Nanobody variants against a peptidase M24 domain-containing protein

The target, a peptidase M24 domain-containing protein from Pseudomonadota (possibly a single domain of it): MKGRRGPDMAACAAAAKTLFDRVEAHWRDTRCSGVALYDFAHAEAKALGWQLNLDIKGHRVSDFPHAIYRAGDLGDYLERPNGGLWILEIQIAHPHKPYGAFYEDLLV

The starting nanobody binder, numbered sequentially along its chain: QVQLVESGGGLVQAGGSLRLSCAASGFDSSTAILGWYRQAPGKEREFVAAIRWIIGKTYYADSVKGRFTISRDNAKNTVYLQMNSLKPEDTAVYYCAVIQARPDNPFDYYTYWGQGTQVTVSS

In silico complex, binder last:
């Protein structure tokens, strides 16, 4: 059986990148907290027709080697995340079909 | 074990240029972001520039865009920071960093730091 699922999966991958770019722009434009940033990401994913994975919430660039900084999730951070110190992670899925996409990068 | 050795710091007049080098070994090239951070006395360490090792995507802090350029030499496992149009505000210790995914958890990242190289820009 040879179904064409490439366009739907490609649309999902493109949506993950689009969502990443919108979330990055929101961070840049509003100077919001990490919590507010992922609240925005959740609402924006829904508006685009996708379901955001709320368990994937980004990571802090640590201060190793001279201190163990416990990596906290970006989506739980109560202050404005400074540029270059966080990885923004976006994982979405189709709300009803078994496919998704993931995009992450340094938040700058 | 990740090892990072910075060089190229020094004293330079405002408007001048310096090139920093960071010889890196032991990093996971498939996931690594190599970059430069700086810290002035009494201030927090701040981001300057970074490059994704494999794909070459670059990132810059707004304060250095158009003046600083990050690049890499794959054969030498070295990242460079070309700093032009230097200002007294660029005075800091510059640290090379490797940010990479944990081998056993690709959603977790570790950062490794060099010892730093001093850049002093006189007016």
């Amino acid at each position: 059986m040879k179904g064409r699922r490439g366009p739907d999966m490609a649309a999902c991958a493109a949506a993950a990148k689009t969502l990443f770019d919108r979330v990055e722009a929101h961070w840049r434009d509003t100077r919001c907290s990490g919590v507010a940033l992922y609240d925005f990401a959740h609402a924006e994913a829904k508006a685009l027709g996708w379901q955001l994975n709320l368990d994937i919430k980004g990571h802090r660039v640590s201060d190793f080697p001279h201190a163990i900084y416990r990596a906290g999730d970006l989506g739980d951070y109560l202050e404005r995340p400074n540029g270059g110190l966080w990885i923004l992670e976006i994982q979405i899925a189709h709300p009803h079909k078994p496919y998704g996409a993931f995009y992450e990068d340094l938040l700058v | 074990q990740v090892q990072l050795v910075e060089s190229g710091g020094g004293l330079v007049q405002a408007g001048g240029s310096l090139r920093l080098s960071c010889a890196a070994s032991g990093f996971d090239s498939s996931t690594a972001i190599l970059g430069w951070y700086r810290q002035a006395p009494g201030k927090e360490r701040e981001f300057v520039a970074a490059i994704r090792w494999i794909i070459g995507k670059t990132y810059y802090a707004d304060s250095v865009k158009g003046r600083f350029t990050i690049s890499r030499d794959n054969a030498k496992n070295t990242v460079y920071l070309q700093m032009n149009s230097l200002k007294p505000e660029d005075t800091a210790v510059y640290y090379c960093a490797v940010i990479q995914a944990r081998p056993d958890n690709p959603f977790d990242y570790y950062t490794y730091w060099g010892q730093g190289t001093q850049v002093t820009v006189s007016s």

Every structure and every effect on binding described here comes from computation, not experiment.

1. Binder Ala101 and Tyr110, both in CDR3, make no steady target contact, so what does p.Ala101Lys/p.Tyr110Asn do? Predicted affinity rises, and this variant becomes the current lead. Lys101 forms a salt bridge with target Glu104, while Asn110 stays unengaged. The charge pair is the likely cause, though neither replacement is tested alone.

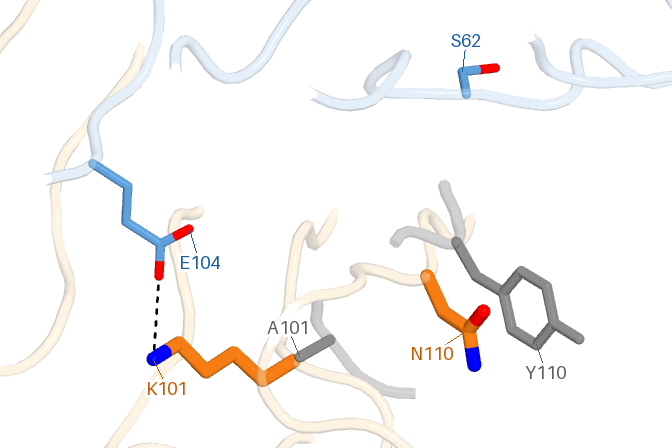
The p.Ala101Lys/p.Tyr110Asn sites with target Ser62 and Glu104; old side chains are gray, new ones orange and target residues blue. Throughout, dashed lines are the polar contacts of just the one model drawn; some don't hold up in repeat predictions, and the text doesn't count them.

2. Binder Arg52 in CDR2 pairs with target Asp105, and binder Lys101 with target Glu104; what follows from p.Arg52His/p.Lys101Tyr? The variant is predicted to bind far worse and is dropped. It cannot be placed reliably on the target, but removing positive charges opposite these acids is a plausible cause.

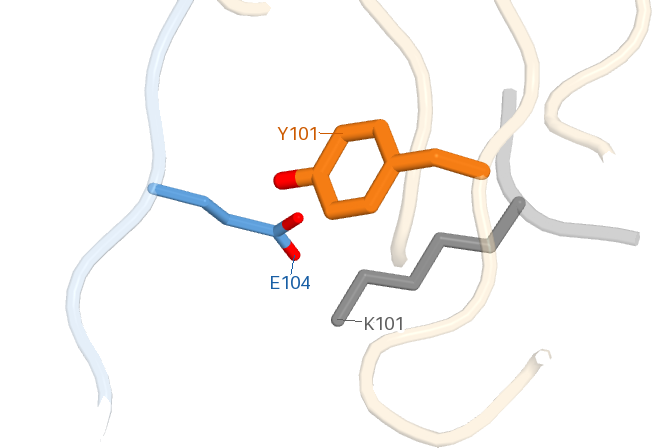
The p.Lys101Tyr site by target Glu104, with the variant overlaid on the earlier pose.

3. What about p.Tyr59Phe/p.Thr111Phe, where binder Tyr59 in CDR2 touches target Asp105, Leu106 and Val108, and binder Thr111 in CDR3 touches target Val61 and Ser62? Predicted affinity falls, so the current lead stands. The binder shifts and loses its Lys57 salt bridge to target Asp105. Phe59 retains only target Val108, while Phe111 meets target Val61, Leu85 and the Ser62 backbone. Both replacements remove a hydrogen-bonding hydroxyl, which may explain the loss.

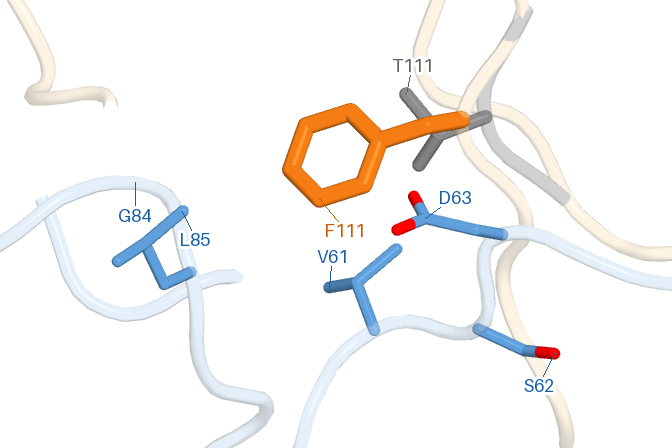
The p.Thr111Phe site among target Val61, Ser62 and Leu85, with the old binder overlaid on the new pose.

4. Binder Tyr109 in CDR3 rests against target Ile87 and hydrogen-bonds to target Glu104; how does p.Tyr109Trp fare? It is predicted to bind better and becomes the current lead. Trp109 keeps those interactions and also reaches target His59. The broader indole probably covers more surface while still donating a hydrogen bond.

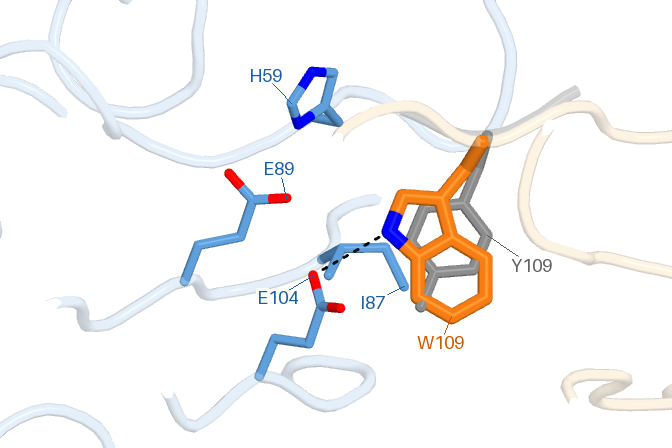
The p.Tyr109Trp site with target His59, Ile87, Glu89 and Glu104.

5. In the binder's CDR3, Pro106 has no steady partner and Asp108 hydrogen-bonds to target His59; what does p.Pro106Ser/p.Asp108Asn do? Predicted affinity is about unchanged, and the current lead stays. Ser106 only grazes target Glu104, and Asn108 preserves the hydrogen bond, suggesting that position 108 needs no negative charge.

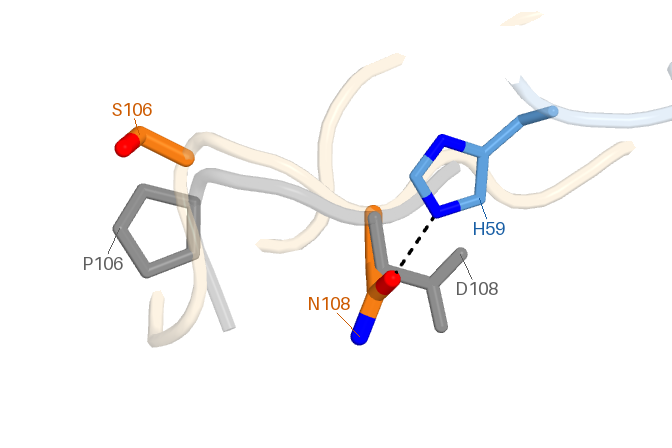
The p.Pro106Ser/p.Asp108Asn sites with target His59.

6. What is the effect of p.Arg52Gly, given binder Arg52's salt bridge to target Asp105? The variant is predicted to bind worse and is set aside. Glycine makes no lasting target contact, so the missing charge pair probably accounts for the decline.

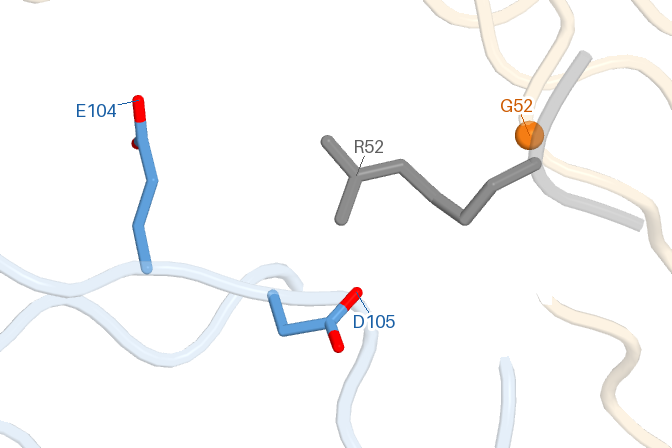
The p.Arg52Gly site opposite target Glu104 and Asp105.

7. Binder Trp109 contacts target His59, Ile87 and Glu104, and binder Thr111 hydrogen-bonds to the target's Val61 backbone; how does p.Trp109Tyr/p.Thr111Ala compare? Predicted affinity falls, and neither replacement is kept. Tyr109 gives up target His59, while Ala111 touches target Ser62 without a hydrogen bond. Undoing the earlier tryptophan gain likely contributes, and losing the threonine hydroxyl may too.

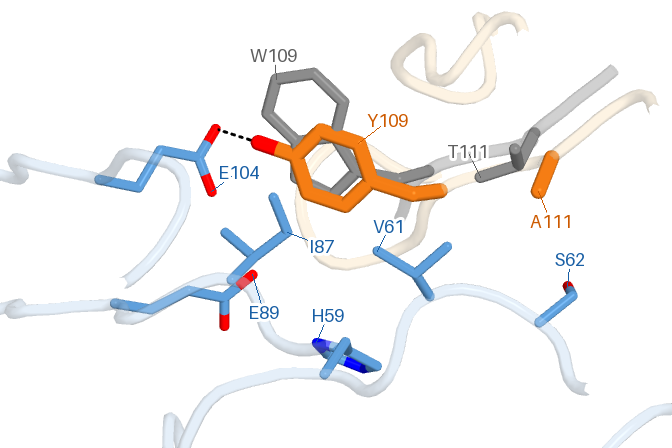
The p.Trp109Tyr/p.Thr111Ala sites with target His59, Val61, Ser62, Ile87 and Glu104.

8. Starting from those same contacts of binder Trp109 and Thr111, what does p.Trp109Tyr/p.Thr111Pro give? Predicted affinity falls sharply, leaving the current lead in place. Pro111 lies against target Val61 and Ser62 without hydrogen bonding, and binder positions 108 and 109 both lose their hold on target His59. Only position 111 differs from the previous variant, so proline's backbone constraint may add to the cost.

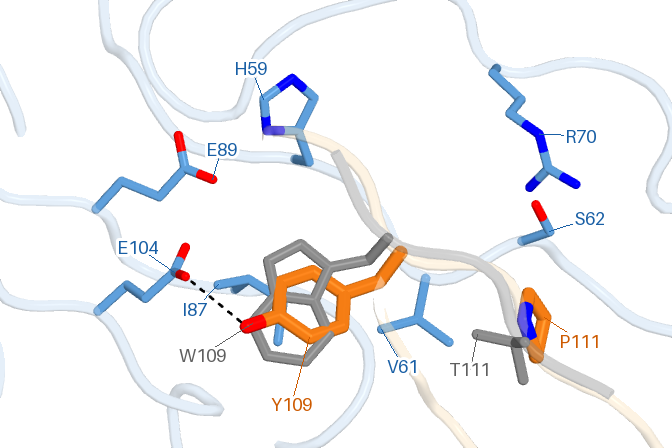
The p.Trp109Tyr/p.Thr111Pro sites with target His59, Val61, Ser62, Ile87 and Glu104.

9. Binder Ile99 in CDR3 sits against target Val61; what happens with p.Ile99Tyr? The variant is predicted to bind much worse and is discarded. Yet Tyr99 keeps target Val61, reaches target Ile87 and hydrogen-bonds to the target's Arg60 backbone. These contacts do not explain the result, though the bulky ring may fit poorly.

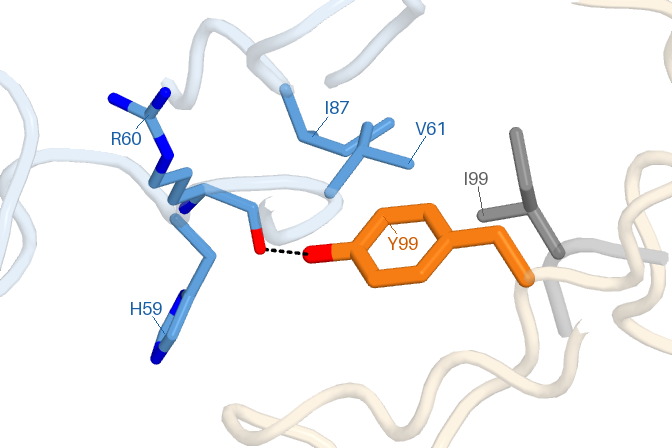
The p.Ile99Tyr site among target His59, Arg60, Val61 and Ile87.

10. With binder Lys101 paired to target Glu104 and binder Asp108 bonded to target His59, how does p.Lys101Asn/p.Asp108Thr perform? Predicted affinity falls, and the current lead holds. Both new residues merely brush those partners, although binder Trp109 gains a hydrogen bond to target Glu89. The lost salt bridge is a likely factor, but its share cannot be separated.

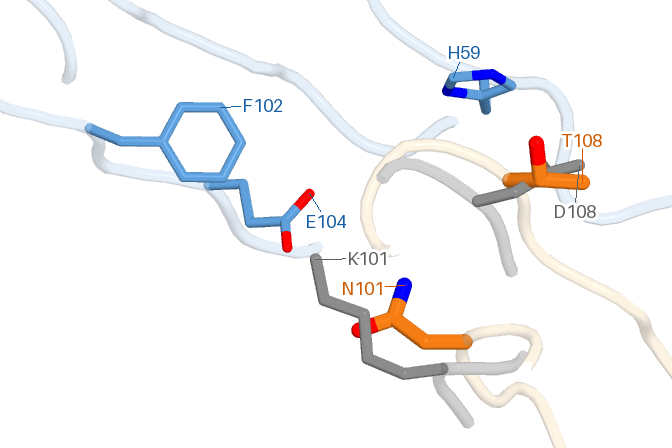
The p.Lys101Asn/p.Asp108Thr sites with target His59, Phe102 and Glu104.

11. Binder Lys57 in CDR2 and Lys101 form salt bridges with target Asp105 and Glu104, respectively; what comes of p.Lys57His/p.Lys101Arg? It is predicted to bind far worse and is not retained. Arg101 maintains its bridge, whereas His57 hardly reaches target Asp105. This suggests, without proving it, that the shorter, mostly neutral histidine is responsible.

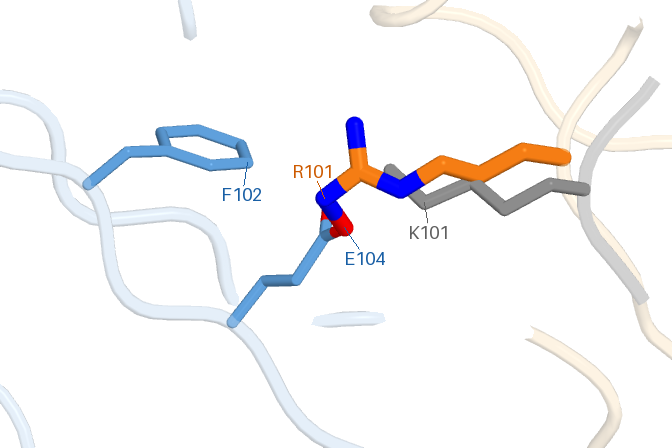
The p.Lys101Arg site beside target Phe102 and Glu104.

12. In the binder's CDR3, Asp108 and the backbone of Phe107 both hydrogen-bond to target His59; what does p.Phe107His/p.Asp108Glu change? Predicted affinity stays roughly level, so the current lead remains. His107 skims target Ile56 and Glu89, and Glu108 finds no steady partner. This stretch of the loop appears tolerant.

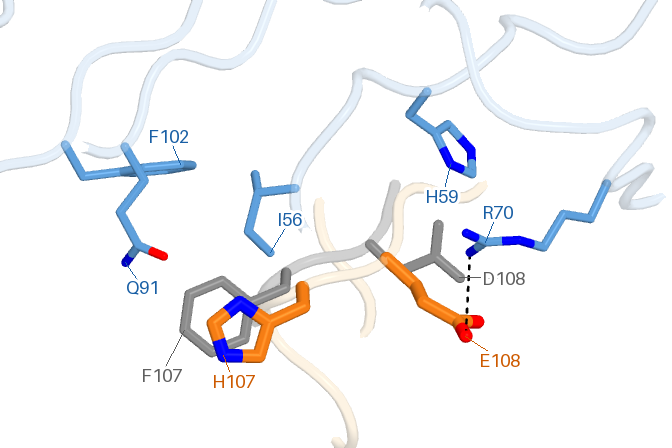
The p.Phe107His/p.Asp108Glu sites with target Ile56, His59, Gln91 and Phe102.

13. Binder Tyr59 engages target Asp105, Leu106 and Val108, and binder Thr111 engages target Val61; how does p.Tyr59Gly/p.Thr111Met do? Predicted affinity falls steeply, and the variant is dropped. Gly59 scarcely meets target Val108, while Met111 lies against target Val61 and Phe64 without a hydrogen bond. The binder shifts, gaining some contacts but breaking its Lys57 salt bridge. As in variant 3, the original pair seems to help set its orientation.

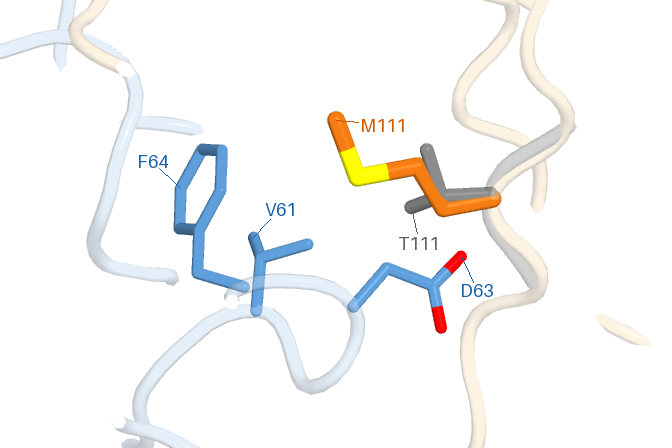
The p.Thr111Met site with target Val61, Asp63 and Phe64, the old binder overlaid on the new pose.

14. Binder Lys101 and Trp109 share target Glu104, with Trp109 also covering target His59 and Ile87; what results from p.Lys101Arg/p.Trp109Arg? Predicted affinity rises, making this the current lead. Both arginines form salt bridges with target Glu104. Arg109 still covers target His59 and Ile87, and its backbone hydrogen-bonds to that histidine, while binder Phe107 gains target Ile56 and Gln91. Added positive charge with packing preserved probably helps, though neither replacement is isolated.

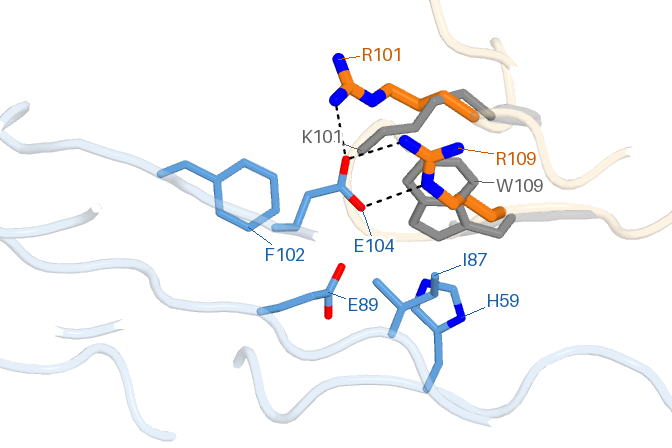
The p.Lys101Arg/p.Trp109Arg sites with target His59, Ile87, Phe102 and Glu104.

15. Binder Tyr59 contacts target Asp105, Leu106 and Val108, and binder Arg109 contacts target His59, Ile87 and Glu104; what about p.Tyr59Val/p.Arg109Gln? The variant is predicted to bind much worse and is set aside. Val59 reaches only target Val108. Gln109 keeps its packing but offers target Glu104 a neutral hydrogen bond instead of a salt bridge. Poorer engagement of both acids likely matters.

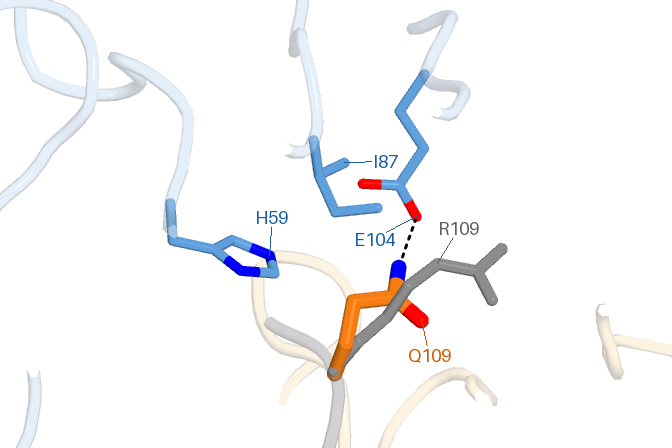
The p.Arg109Gln site with target His59, Ile87 and Glu104.

16. Binder Arg52 now bridges target Glu104 and Asp105; what does p.Arg52Pro do? Predicted affinity falls far below that of the current lead, which stays. No trustworthy arrangement of the complex emerges. Proline removes the charge, as glycine does, and may also distort CDR2.

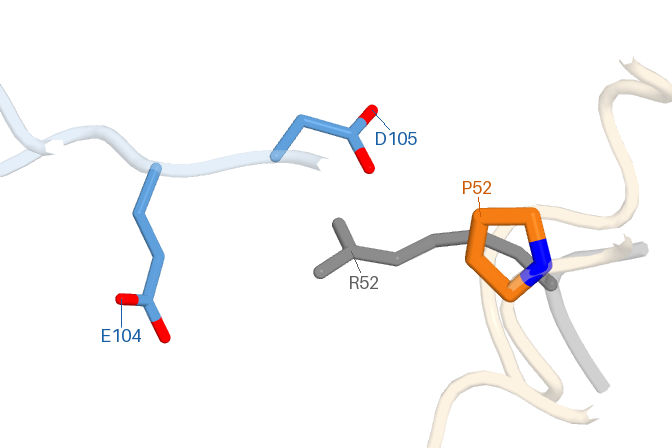
The p.Arg52Pro site with target Glu104 and Asp105.

17. Binder Thr111 now touches target Val61 and hydrogen-bonds to the target's Ser62 backbone; how does p.Thr111Pro fare alone? It is predicted to bind far worse and is not kept. Pro111 retains only target Val61, and binder Phe107 loses target Ile56, Gln91 and Phe102. Beyond removing the hydroxyl, proline probably disturbs how CDR3 sits.

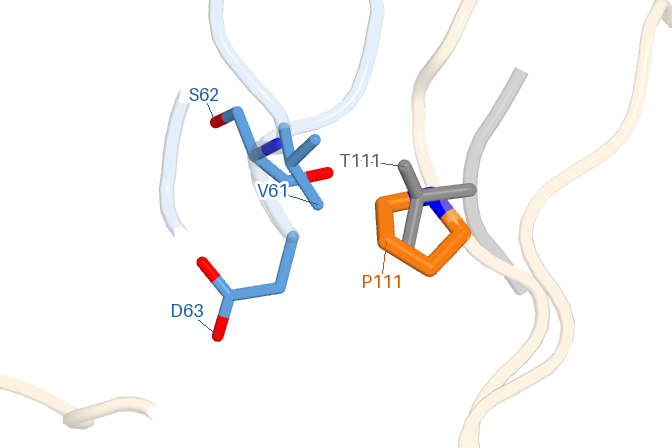
The p.Thr111Pro site beside target Val61, Ser62 and Asp63.

The best design is variant 14, which carries p.Ala101Arg/p.Tyr109Arg/p.Tyr110Asn relative to the start and is predicted to bind far better, with a confidently modelled interface.

Its sequence: QVQLVESGGGLVQAGGSLRLSCAASGFDSSTAILGWYRQAPGKEREFVAAIRWIIGKTYYADSVKGRFTISRDNAKNTVYLQMNSLKPEDTAVYYCAVIQRRPDNPFDRNTYWGQGTQVTVSS

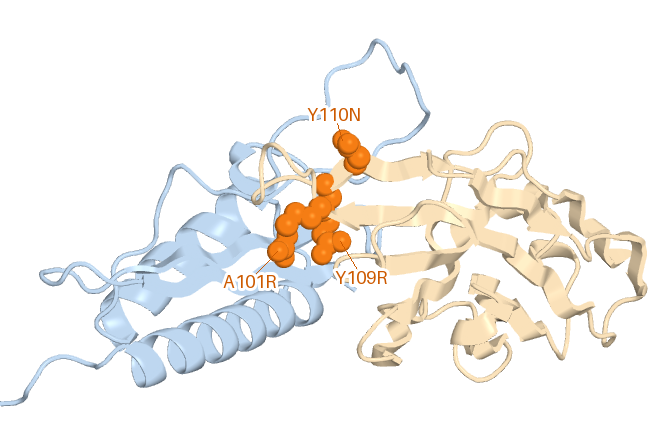
The final complex, with the target pale blue, the binder pale orange and side chains that differ from the start as orange spheres.

The predictions favor positive charge around target Glu104 and Asp105, supplied by binder Arg52, Lys57, Arg101 and Arg109. Lysine also serves at 101, while 109 suits a large hydrogen-bond donor that can cover target His59 and Ile87. They also favor hydroxyl-bearing side chains that combine packing with hydrogen bonding: binder Tyr59 against target Asp105, Leu106 and Val108, and binder Thr111 against target Val61 and Ser62. At binder position 99, isoleucine is preferred to tyrosine.

Binder framework residues Tyr37, Arg45, Phe47 and Trp113 cover further surface, including target Phe64, Gly84 and Leu85, but are never varied. Binder positions 106 to 108 appear comparatively tolerant. The changes to avoid, by these predictions, are removing the positive charges, placing proline at 52 or 111, and replacing Tyr59, although that last change is only tested alongside others.